Engineer: The target is large ribosomal subunit protein bL21 from Candidatus Levybacteria, perhaps one domain of it: MEYAVVKLGGRQYKVSMGSIIEIDRISIKKDEEVILDDVLLWVSDGQVKIGKPILPNIKIKAKVIDHIKGDKIKVAKFKSKVRYRRAMGFRPLFTKLEIKKIEISPSDVKSIKSKKPLAKTK
The starting design is a 66-residue minibinder: PEPVLRLDTERQQDQFIDIFMMVNEAMERGEPLGPARRAIRRLRASLSREQRRALRAQVAEMLAAQ

Backbone model:
Amino acid sequence: MEYAVVKLGGRQYKVSMGSIIEIDRISIKKDEEVILDDVLLWVSDGQVKIGKPILPNIKIKAKVIDHIKGDKIKVAKFKSKVRYRRAMGFRPLFTKLEIKKIEISPSDVKSIKSKKPLAKTK
Amino acid sequence: PEPVLRLDTERQQDQFIDIFMMVNEAMERGEPLGPARRAIRRLRASLSREQRRALRAQVAEMLAAQ
Repeated sequence: MEYAVVKLGGRQYKVSMGSIIEIDRISIKKDEEVILDDVLLWVSDGQVKIGKPILPNIKIKAKVIDHIKGDKIKVAKFKSKVRYRRAMGFRPLFTKLEIKKIEISPSDVKSIKSKKPLAKTK
Repeated sequence: PEPVLRLDTERQQDQFIDIFMMVNEAMERGEPLGPARRAIRRLRASLSREQRRALRAQVAEMLAAQ
């Protein structure tokens, strides 16, 4: 069984092929592909690999399935004496991603530098 | 050079993944590592001497990454 831990928007997600995860809303449209390249941990055939800080040879392709609102949560405020004493209804915004593919390249890295460092602008 | 951590069962692999996520979460939030240390102790109980050595090295790396 193969597993990865990815970091997205300051949170960690454990994923495998075909997993569906709910992350903080992103601005990618439904049915579009997202590349997850902040891979922190990879487990394959019992071998554990930890990134330092990431594993640059692993890319995960995911598809945006849907954009949803989460369960209502209470937000307590005390700055003002009146309106903020009641529980505020707020639904956090999420995006559902389906893990479509996990690509592993042989130890090559993002060492390719741009040959055109600066566009000539005025 | 660091020893490679190899875990023979999916249970052990899941245990390590949970530990990894717990450590990162606790370090990011400034929370105590007690729960993570207890989980490490449980995982160690099912490991060989070489696996324990590798686990210790990996845990040290996780703690130093911050």
Where on the target does it sit?

Analyst: On a patch of strands and loops. The target's Tyr3, Val5, Leu40, Leu41, Val43, Val48 and Ile50 give it a greasy, partly aromatic surface, with Lys7, Lys14 and Lys52 adding positive charge. The binder meets it with its first loop, helix 1 and helix 3. Every structure and every binding outcome we discuss is calculated; none has been measured. The starting design is our first template.

Engineer: Before I put p.Glu61Ala on the order sheet, tell me: does it hurt binding to the target?

Analyst: No, it's predicted to be essentially neutral, so the template stays. Glu61, on helix 3, only grazes the target's Lys52, and Ala61 makes no lasting contact. Little was there to lose.

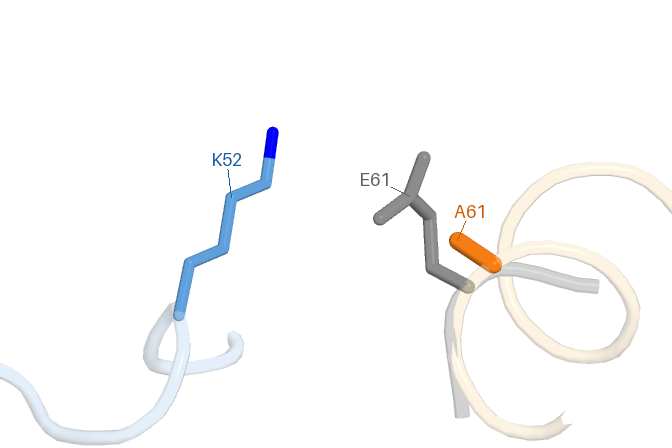
Close-up of p.Glu61Ala near the target's Lys52, with the old side chain gray, the new one orange and the target blue. Each close-up shows one of several predicted models, with close polar atoms joined by dashes; the description keeps to bonds found in a majority of the models.

Engineer: If we introduced p.Phe20Leu, should we expect the binder to improve?

Analyst: No, expect a steep decline; the template is unchanged. Phe20, on helix 1, lies against the target's Val5, Leu40, Leu41 and Ile50. With Leu20 the model no longer settles on a trustworthy arrangement. Leucine is greasy too, so the likely loss is the larger aromatic ring.

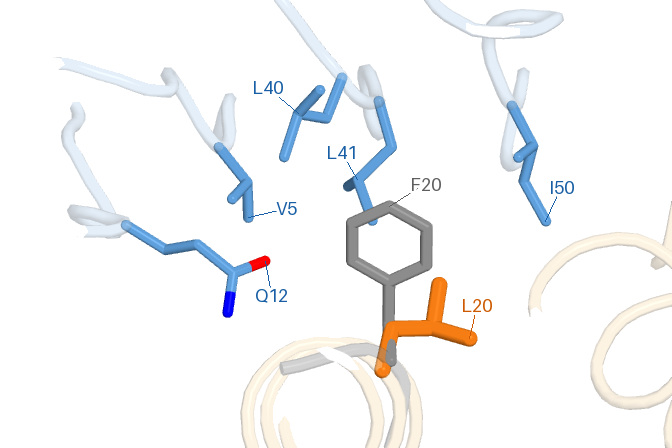
Close-up of p.Phe20Leu with the target's Val5, Gln12, Leu40, Leu41 and Ile50.

Engineer: I'm tempted to drop p.Phe20Lys from the panel. Would that mean missing a better binder?

Analyst: No, drop it; predicted binding falls sharply, and the template keeps Phe20. The same four greasy target residues lose their aromatic partner, and again no reliable pose emerges. A charged lysine probably suits those neighbours poorly.

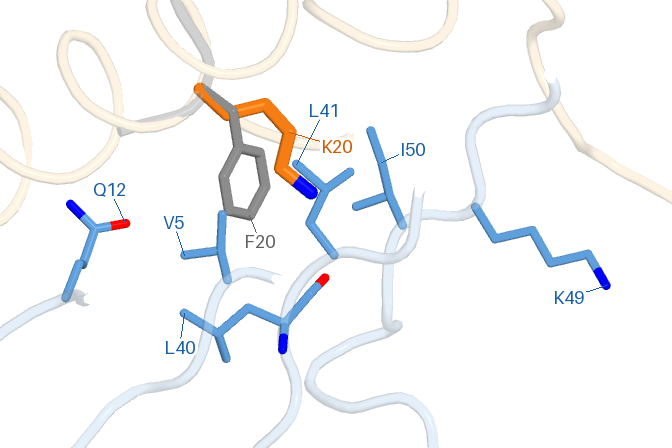
Close-up of p.Phe20Lys, laid onto the earlier design's pose, with the target's Val5, Gln12, Leu40, Leu41, Lys49 and Ile50.

Engineer: Please excuse the basic question, but what does p.Glu2Asp do to affinity for the target?

Analyst: Leaves it alone, by prediction, and the template stands. Residue 2 is in the binder's opening loop and has no lasting target contact before or after. The swap also keeps the negative charge, so little changes.

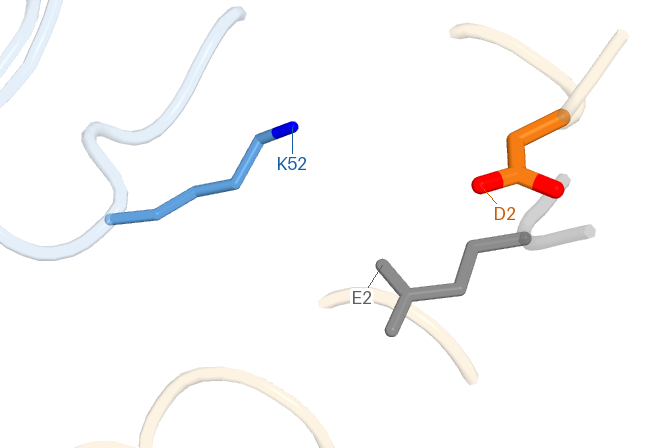
Close-up of p.Glu2Asp, with the target's Lys52 drawn.

Engineer: Before I put p.Ile17Phe + p.Glu28Val on the order sheet, tell me: does the pair hurt binding to the target?

Analyst: Yes, predicted binding suffers badly, and neither swap is kept. Both sit on helix 1. Ile17 nestles against the target's Tyr3, Lys14, Leu41 and Val43, while Glu28 only brushes Lys7 and Gly10. The double variant has no dependable pose. Phe17 may be too bulky for its spot, but the pair can't tell us which swap does the harm.

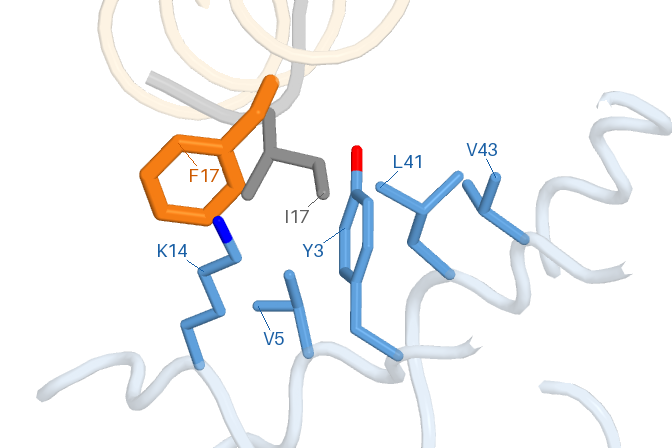
Close-up of p.Ile17Phe from the paired trial, with the target's Tyr3, Val5, Lys14, Leu41 and Val43.

Engineer: If we introduced p.Glu10Arg, should we expect the binder to improve?

Analyst: No, expect no meaningful change, and no change of template. Glu10, on helix 1, lightly touches the target's Met1 and Tyr3. Arg10 lies more firmly against Tyr3, yet the contact appears to add nothing to predicted binding.

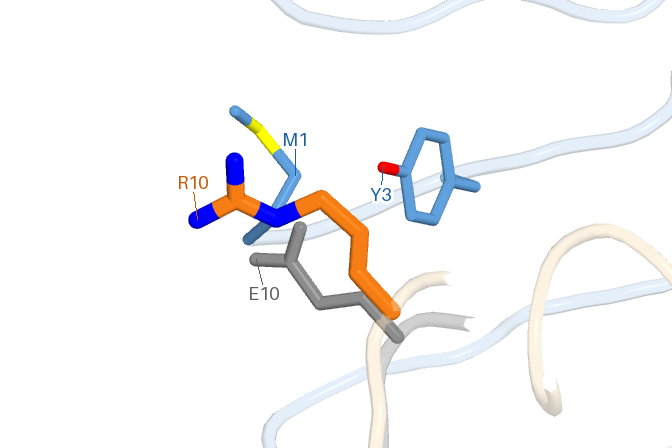
Close-up of p.Glu10Arg with the target's Met1 and Tyr3.

Engineer: I'm tempted to drop p.Asn24Arg from the panel. Would that mean missing a better binder?

Analyst: No, it's expected to bind about the same, so Asn24 stays in the template. Asn24, on helix 1, hydrogen-bonds to the target's Gln12 and rests against it. Arg24 keeps both and reaches Leu40, but brings its positive charge near the target's Lys7. That repulsion may offset the extra contact.

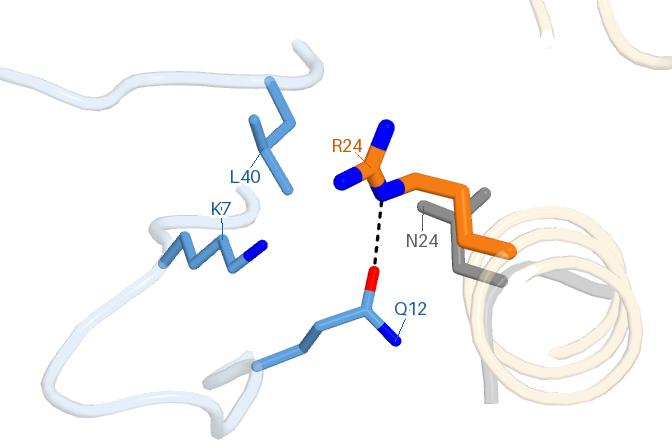
Close-up of p.Asn24Arg with the target's Lys7, Gln12 and Leu40.

Engineer: Please excuse another basic question, but what does p.Gln58Glu do to affinity for the target?

Analyst: Leaves it alone, as modelled; the template keeps Gln58. This helix 3 residue lies against the target's Ile50 in both versions. The two side chains are similar in size, and the added charge seems to make little difference here.

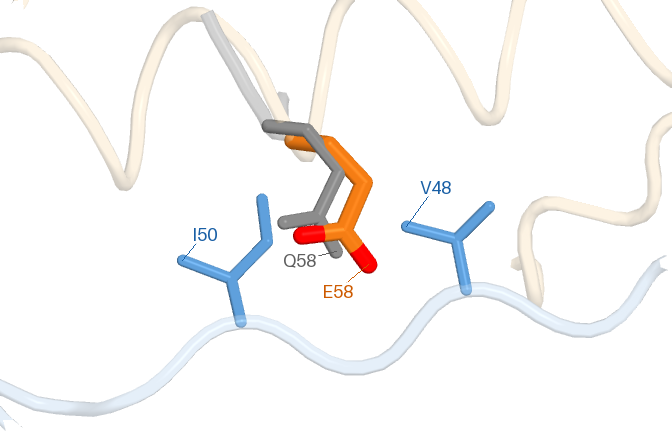
Close-up of p.Gln58Glu with the target's Val48 and Ile50.

Engineer: Before I put p.Leu7Phe + p.Phe20Arg on the order sheet, tell me: does the pair hurt binding to the target?

Analyst: Yes, the computed loss is large, and the template takes neither. Leu7, in the first loop, sits against the target's Val48 and pairs backbone to backbone with Gly46; Phe20 covers the greasy patch described earlier. No reliable pose survives. Putting a charge at position 20 is a plausible cause, but the share owed to Phe7 is unknown.

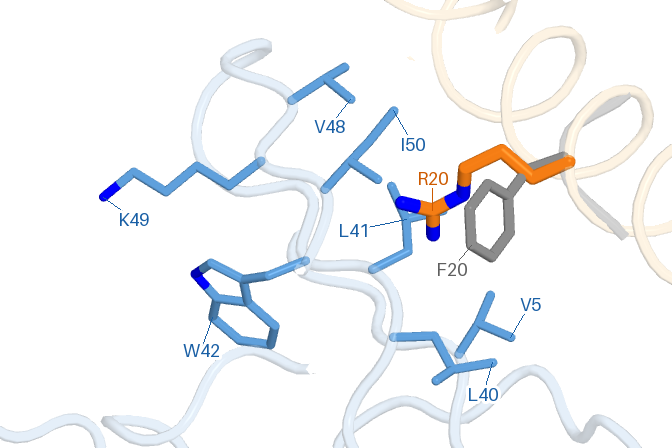
Close-up of p.Phe20Arg from the paired trial, laid onto the earlier design's pose, with the target's Val5, Leu40, Leu41, Trp42, Val48, Lys49 and Ile50.

Engineer: If we introduced p.Gln13Phe, should we expect the binder to improve?

Analyst: No, expect a decline; Gln13 remains in the template. On helix 1, Gln13 rests against the target's Val43 and Gly46. Phe13 keeps those and adds Met1 and Val48, and the binder's Glu10 gains a hydrogen bond to Tyr3. However, Ile17 loses its contact with Leu41. Perhaps the bulkier ring disturbs its neighbour; more contact here does not mean better predicted binding.

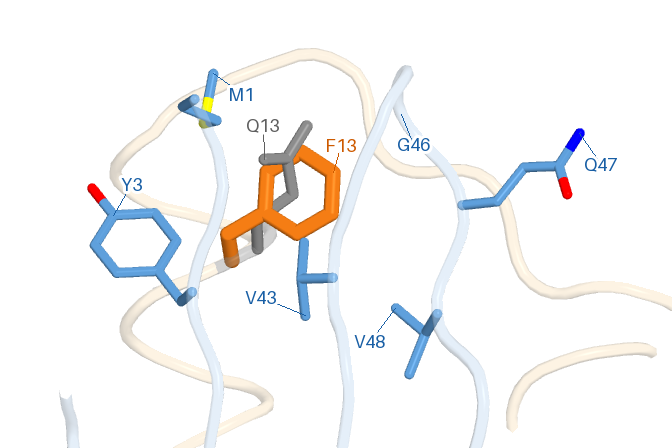
Close-up of p.Gln13Phe with the target's Met1, Tyr3, Val43, Gly46, Gln47 and Val48.

Engineer: I'm tempted to drop p.Met21Gln from the panel. Would that mean missing a better binder?

Analyst: No, drop it; binding is predicted to decline, and the template keeps Met21. On helix 1, Met21 lies against the target's Val5 and Gln12, and its backbone hydrogen-bonds to Gln12. Gln21 loses that bond and only skims Val5, Gln12 and Lys14. A polar side chain is probably a weaker match for Val5.

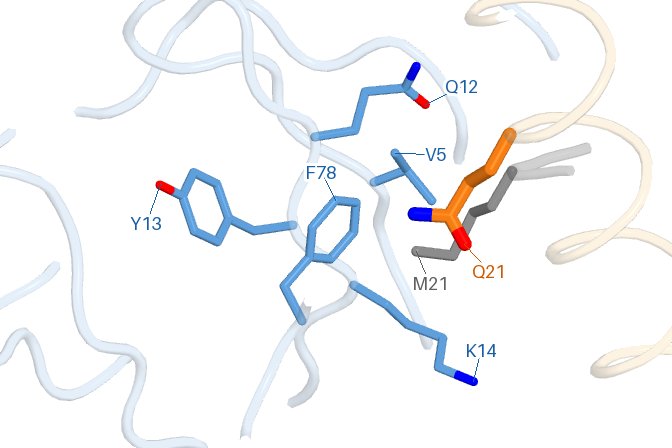
Close-up of p.Met21Gln with the target's Val5, Gln12, Tyr13, Lys14 and Phe78.

Engineer: Please excuse my going back to the loop, but what does p.Glu2Pro do to affinity for the target?

Analyst: Raises it, by prediction, so Pro2 joins the template. The contacts don't explain why: neither Glu2 nor Pro2 holds onto the target. Proline is more rigid, which might steady the loop, but that is only a guess.

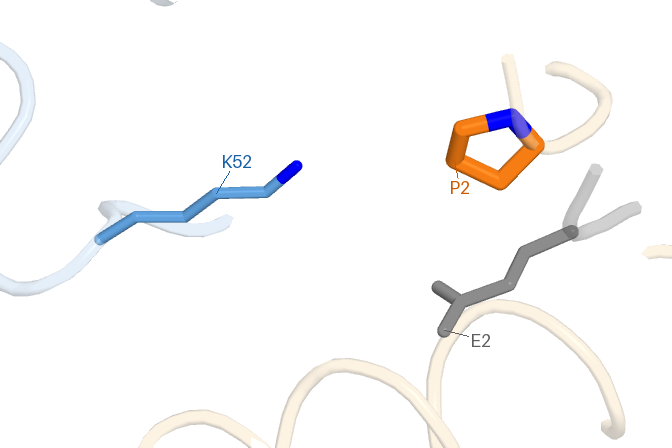
Close-up of p.Glu2Pro, with the target's Lys52 drawn.

Engineer: Before I put p.Leu7Trp on the order sheet, tell me: does it hurt binding to the target?

Analyst: Yes, predicted binding suffers, and the Pro2 template is unchanged. Trp7 gives up Leu7's backbone pairing with the target's Gly46 and its contact with Val48, only skimming Val43 and Gly46. Nearby, Leu5 loses its backbone bond and contact with Val48, and Gln13 leaves Gly46. Helix 3 gains some contact through Gln58 and Glu61, evidently not enough. Tryptophan is probably too large for this spot.

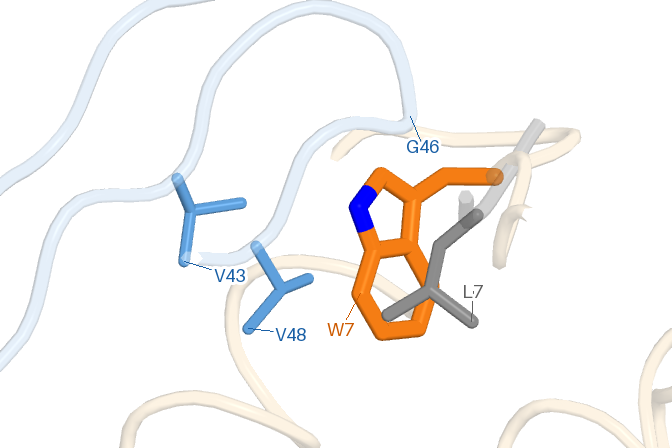
Close-up of p.Leu7Trp with the target's Val43, Gly46 and Val48.

Engineer: If we introduced p.Glu61Ile, should we expect the binder to improve?

Analyst: Yes, improvement expected, and the template now carries Pro2 and Ile61. In this template Glu61 forms a salt bridge with the target's Lys52. Ile61 gives that up but lies against both Ile50 and Lys52. Greasy contact with Ile50 probably outweighs the lost charge pair; the small Ala61 made no such contact.

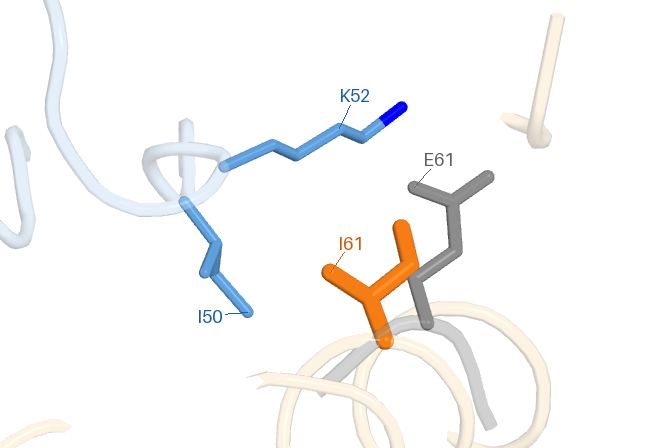
Close-up of p.Glu61Ile with the target's Ile50 and Lys52.

Engineer: I'm tempted to drop p.Ile17Leu from the panel. Would that mean missing a better binder?

Analyst: No, drop it; a large decline is predicted, and Ile17 stays. The contacts don't explain it. Leu17 keeps the target's Tyr3, Lys14, Leu41 and Val43 and adds Val5, while the binder's Asp18 gains a salt bridge with Lys14. The two side chains differ only in shape, so the position may be sensitive to shape.

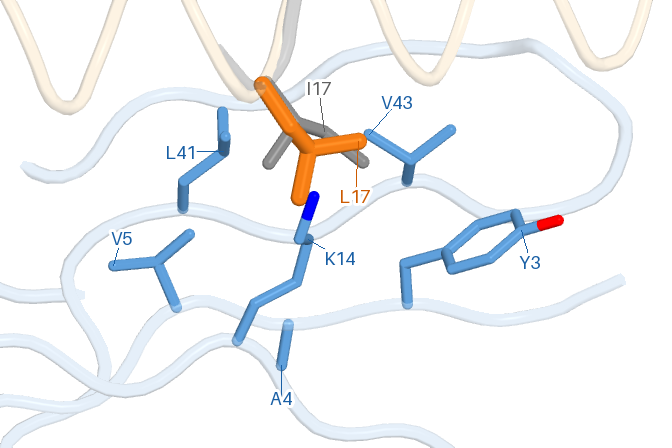
Close-up of p.Ile17Leu with the target's Tyr3, Ala4, Val5, Lys14, Leu41 and Val43.

Engineer: Please excuse one more basic question, but what does p.Asn24His + p.Glu25Ser do to affinity for the target?

Analyst: Leaves it alone, as far as the models show, and neither swap enters the template. His24 trades Asn24's hydrogen bond to the target's Gln12 for contact with Lys7, Gln12 and Leu40. Residue 25 only grazes Gln12 either way. The new contacts may simply balance the lost bond.

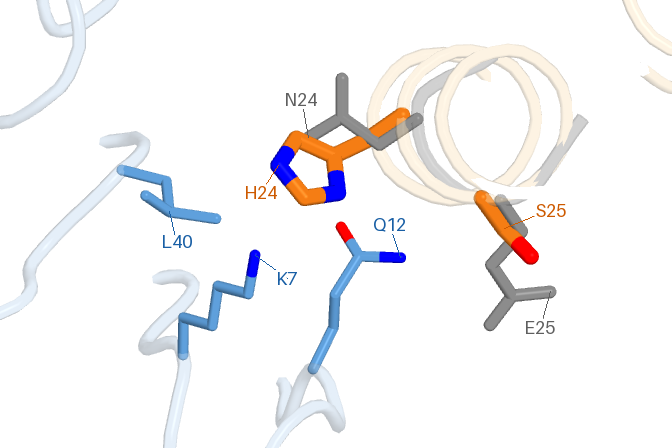
Close-up of p.Asn24His + p.Glu25Ser with the target's Lys7, Gln12 and Leu40.

Engineer: Before I put p.Glu10Tyr + p.Asp14Gln on the order sheet, tell me: does the pair hurt binding to the target?

Analyst: No, it's actually predicted to help, and both swaps enter the template. Tyr10 lies against the target's Tyr3, where Glu10 only grazed it and Met1. Gln14 also touches Tyr3 and replaces Asp14's salt bridge to Lys14 with a hydrogen bond. Elsewhere, the binder's Glu28 loses its salt bridge to Lys7. Added contact around aromatic Tyr3 plausibly pays for those losses, but the swaps came together, so neither gets sole credit.

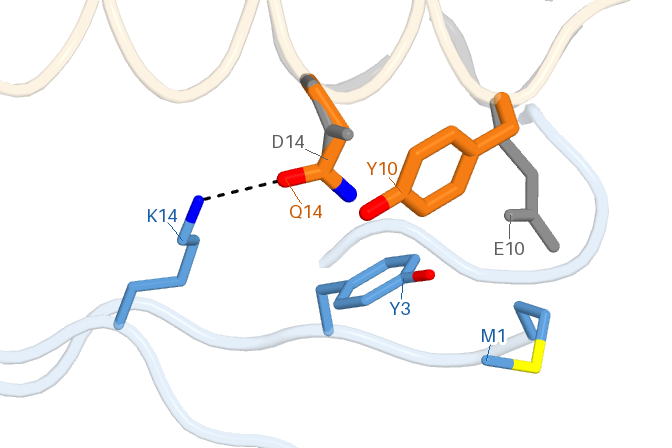
Close-up of p.Glu10Tyr + p.Asp14Gln with the target's Met1, Tyr3 and Lys14.

Engineer: So which design comes out on top?

Analyst: This template, with Pro2, Tyr10, Gln14 and Ile61, is the overall best, predicted to bind far better than the starting design: PPPVLRLDTYRQQQQFIDIFMMVNEAMERGEPLGPARRAIRRLRASLSREQRRALRAQVAIMLAAQ

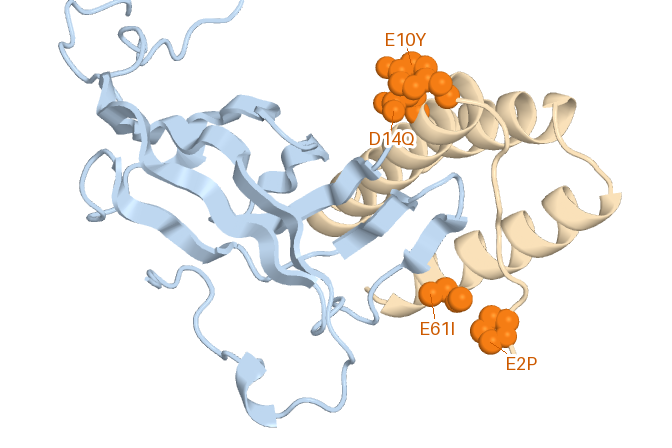
The whole final complex, with the target pale blue, the binder pale orange and the side chains that differ from the start as orange spheres.

Engineer: What does this target want from a binder?

Analyst: The predictions favor a greasy core on helix 1. Keep phenylalanine at 20: leucine and lysine each fail there, and arginine fails alongside another swap. Keep isoleucine at 17, since even leucine is costly, and methionine at 21 rather than a polar side chain. In the first loop, leucine at 7 suits the spot beside Val48 and Gly46, where tryptophan does worse. Leu5 and Phe16 also touch the greasy surface, though no swap tests them.

Around that core, a greasy side chain at 61 that reaches Ile50 is favored over glutamate, while alanine adds nothing. Tyrosine at 10 with glutamine at 14 looks good beside Tyr3, but only as a pair. Proline at 2 helps for reasons the contacts don't show. Positions 24 and 58 tolerate the swaps tried. Avoid charge at position 20 and oversized rings at 7 or 13, and don't assume that more contacts mean stronger binding: Phe13 and Leu17 both gain some and are still predicted to be worse.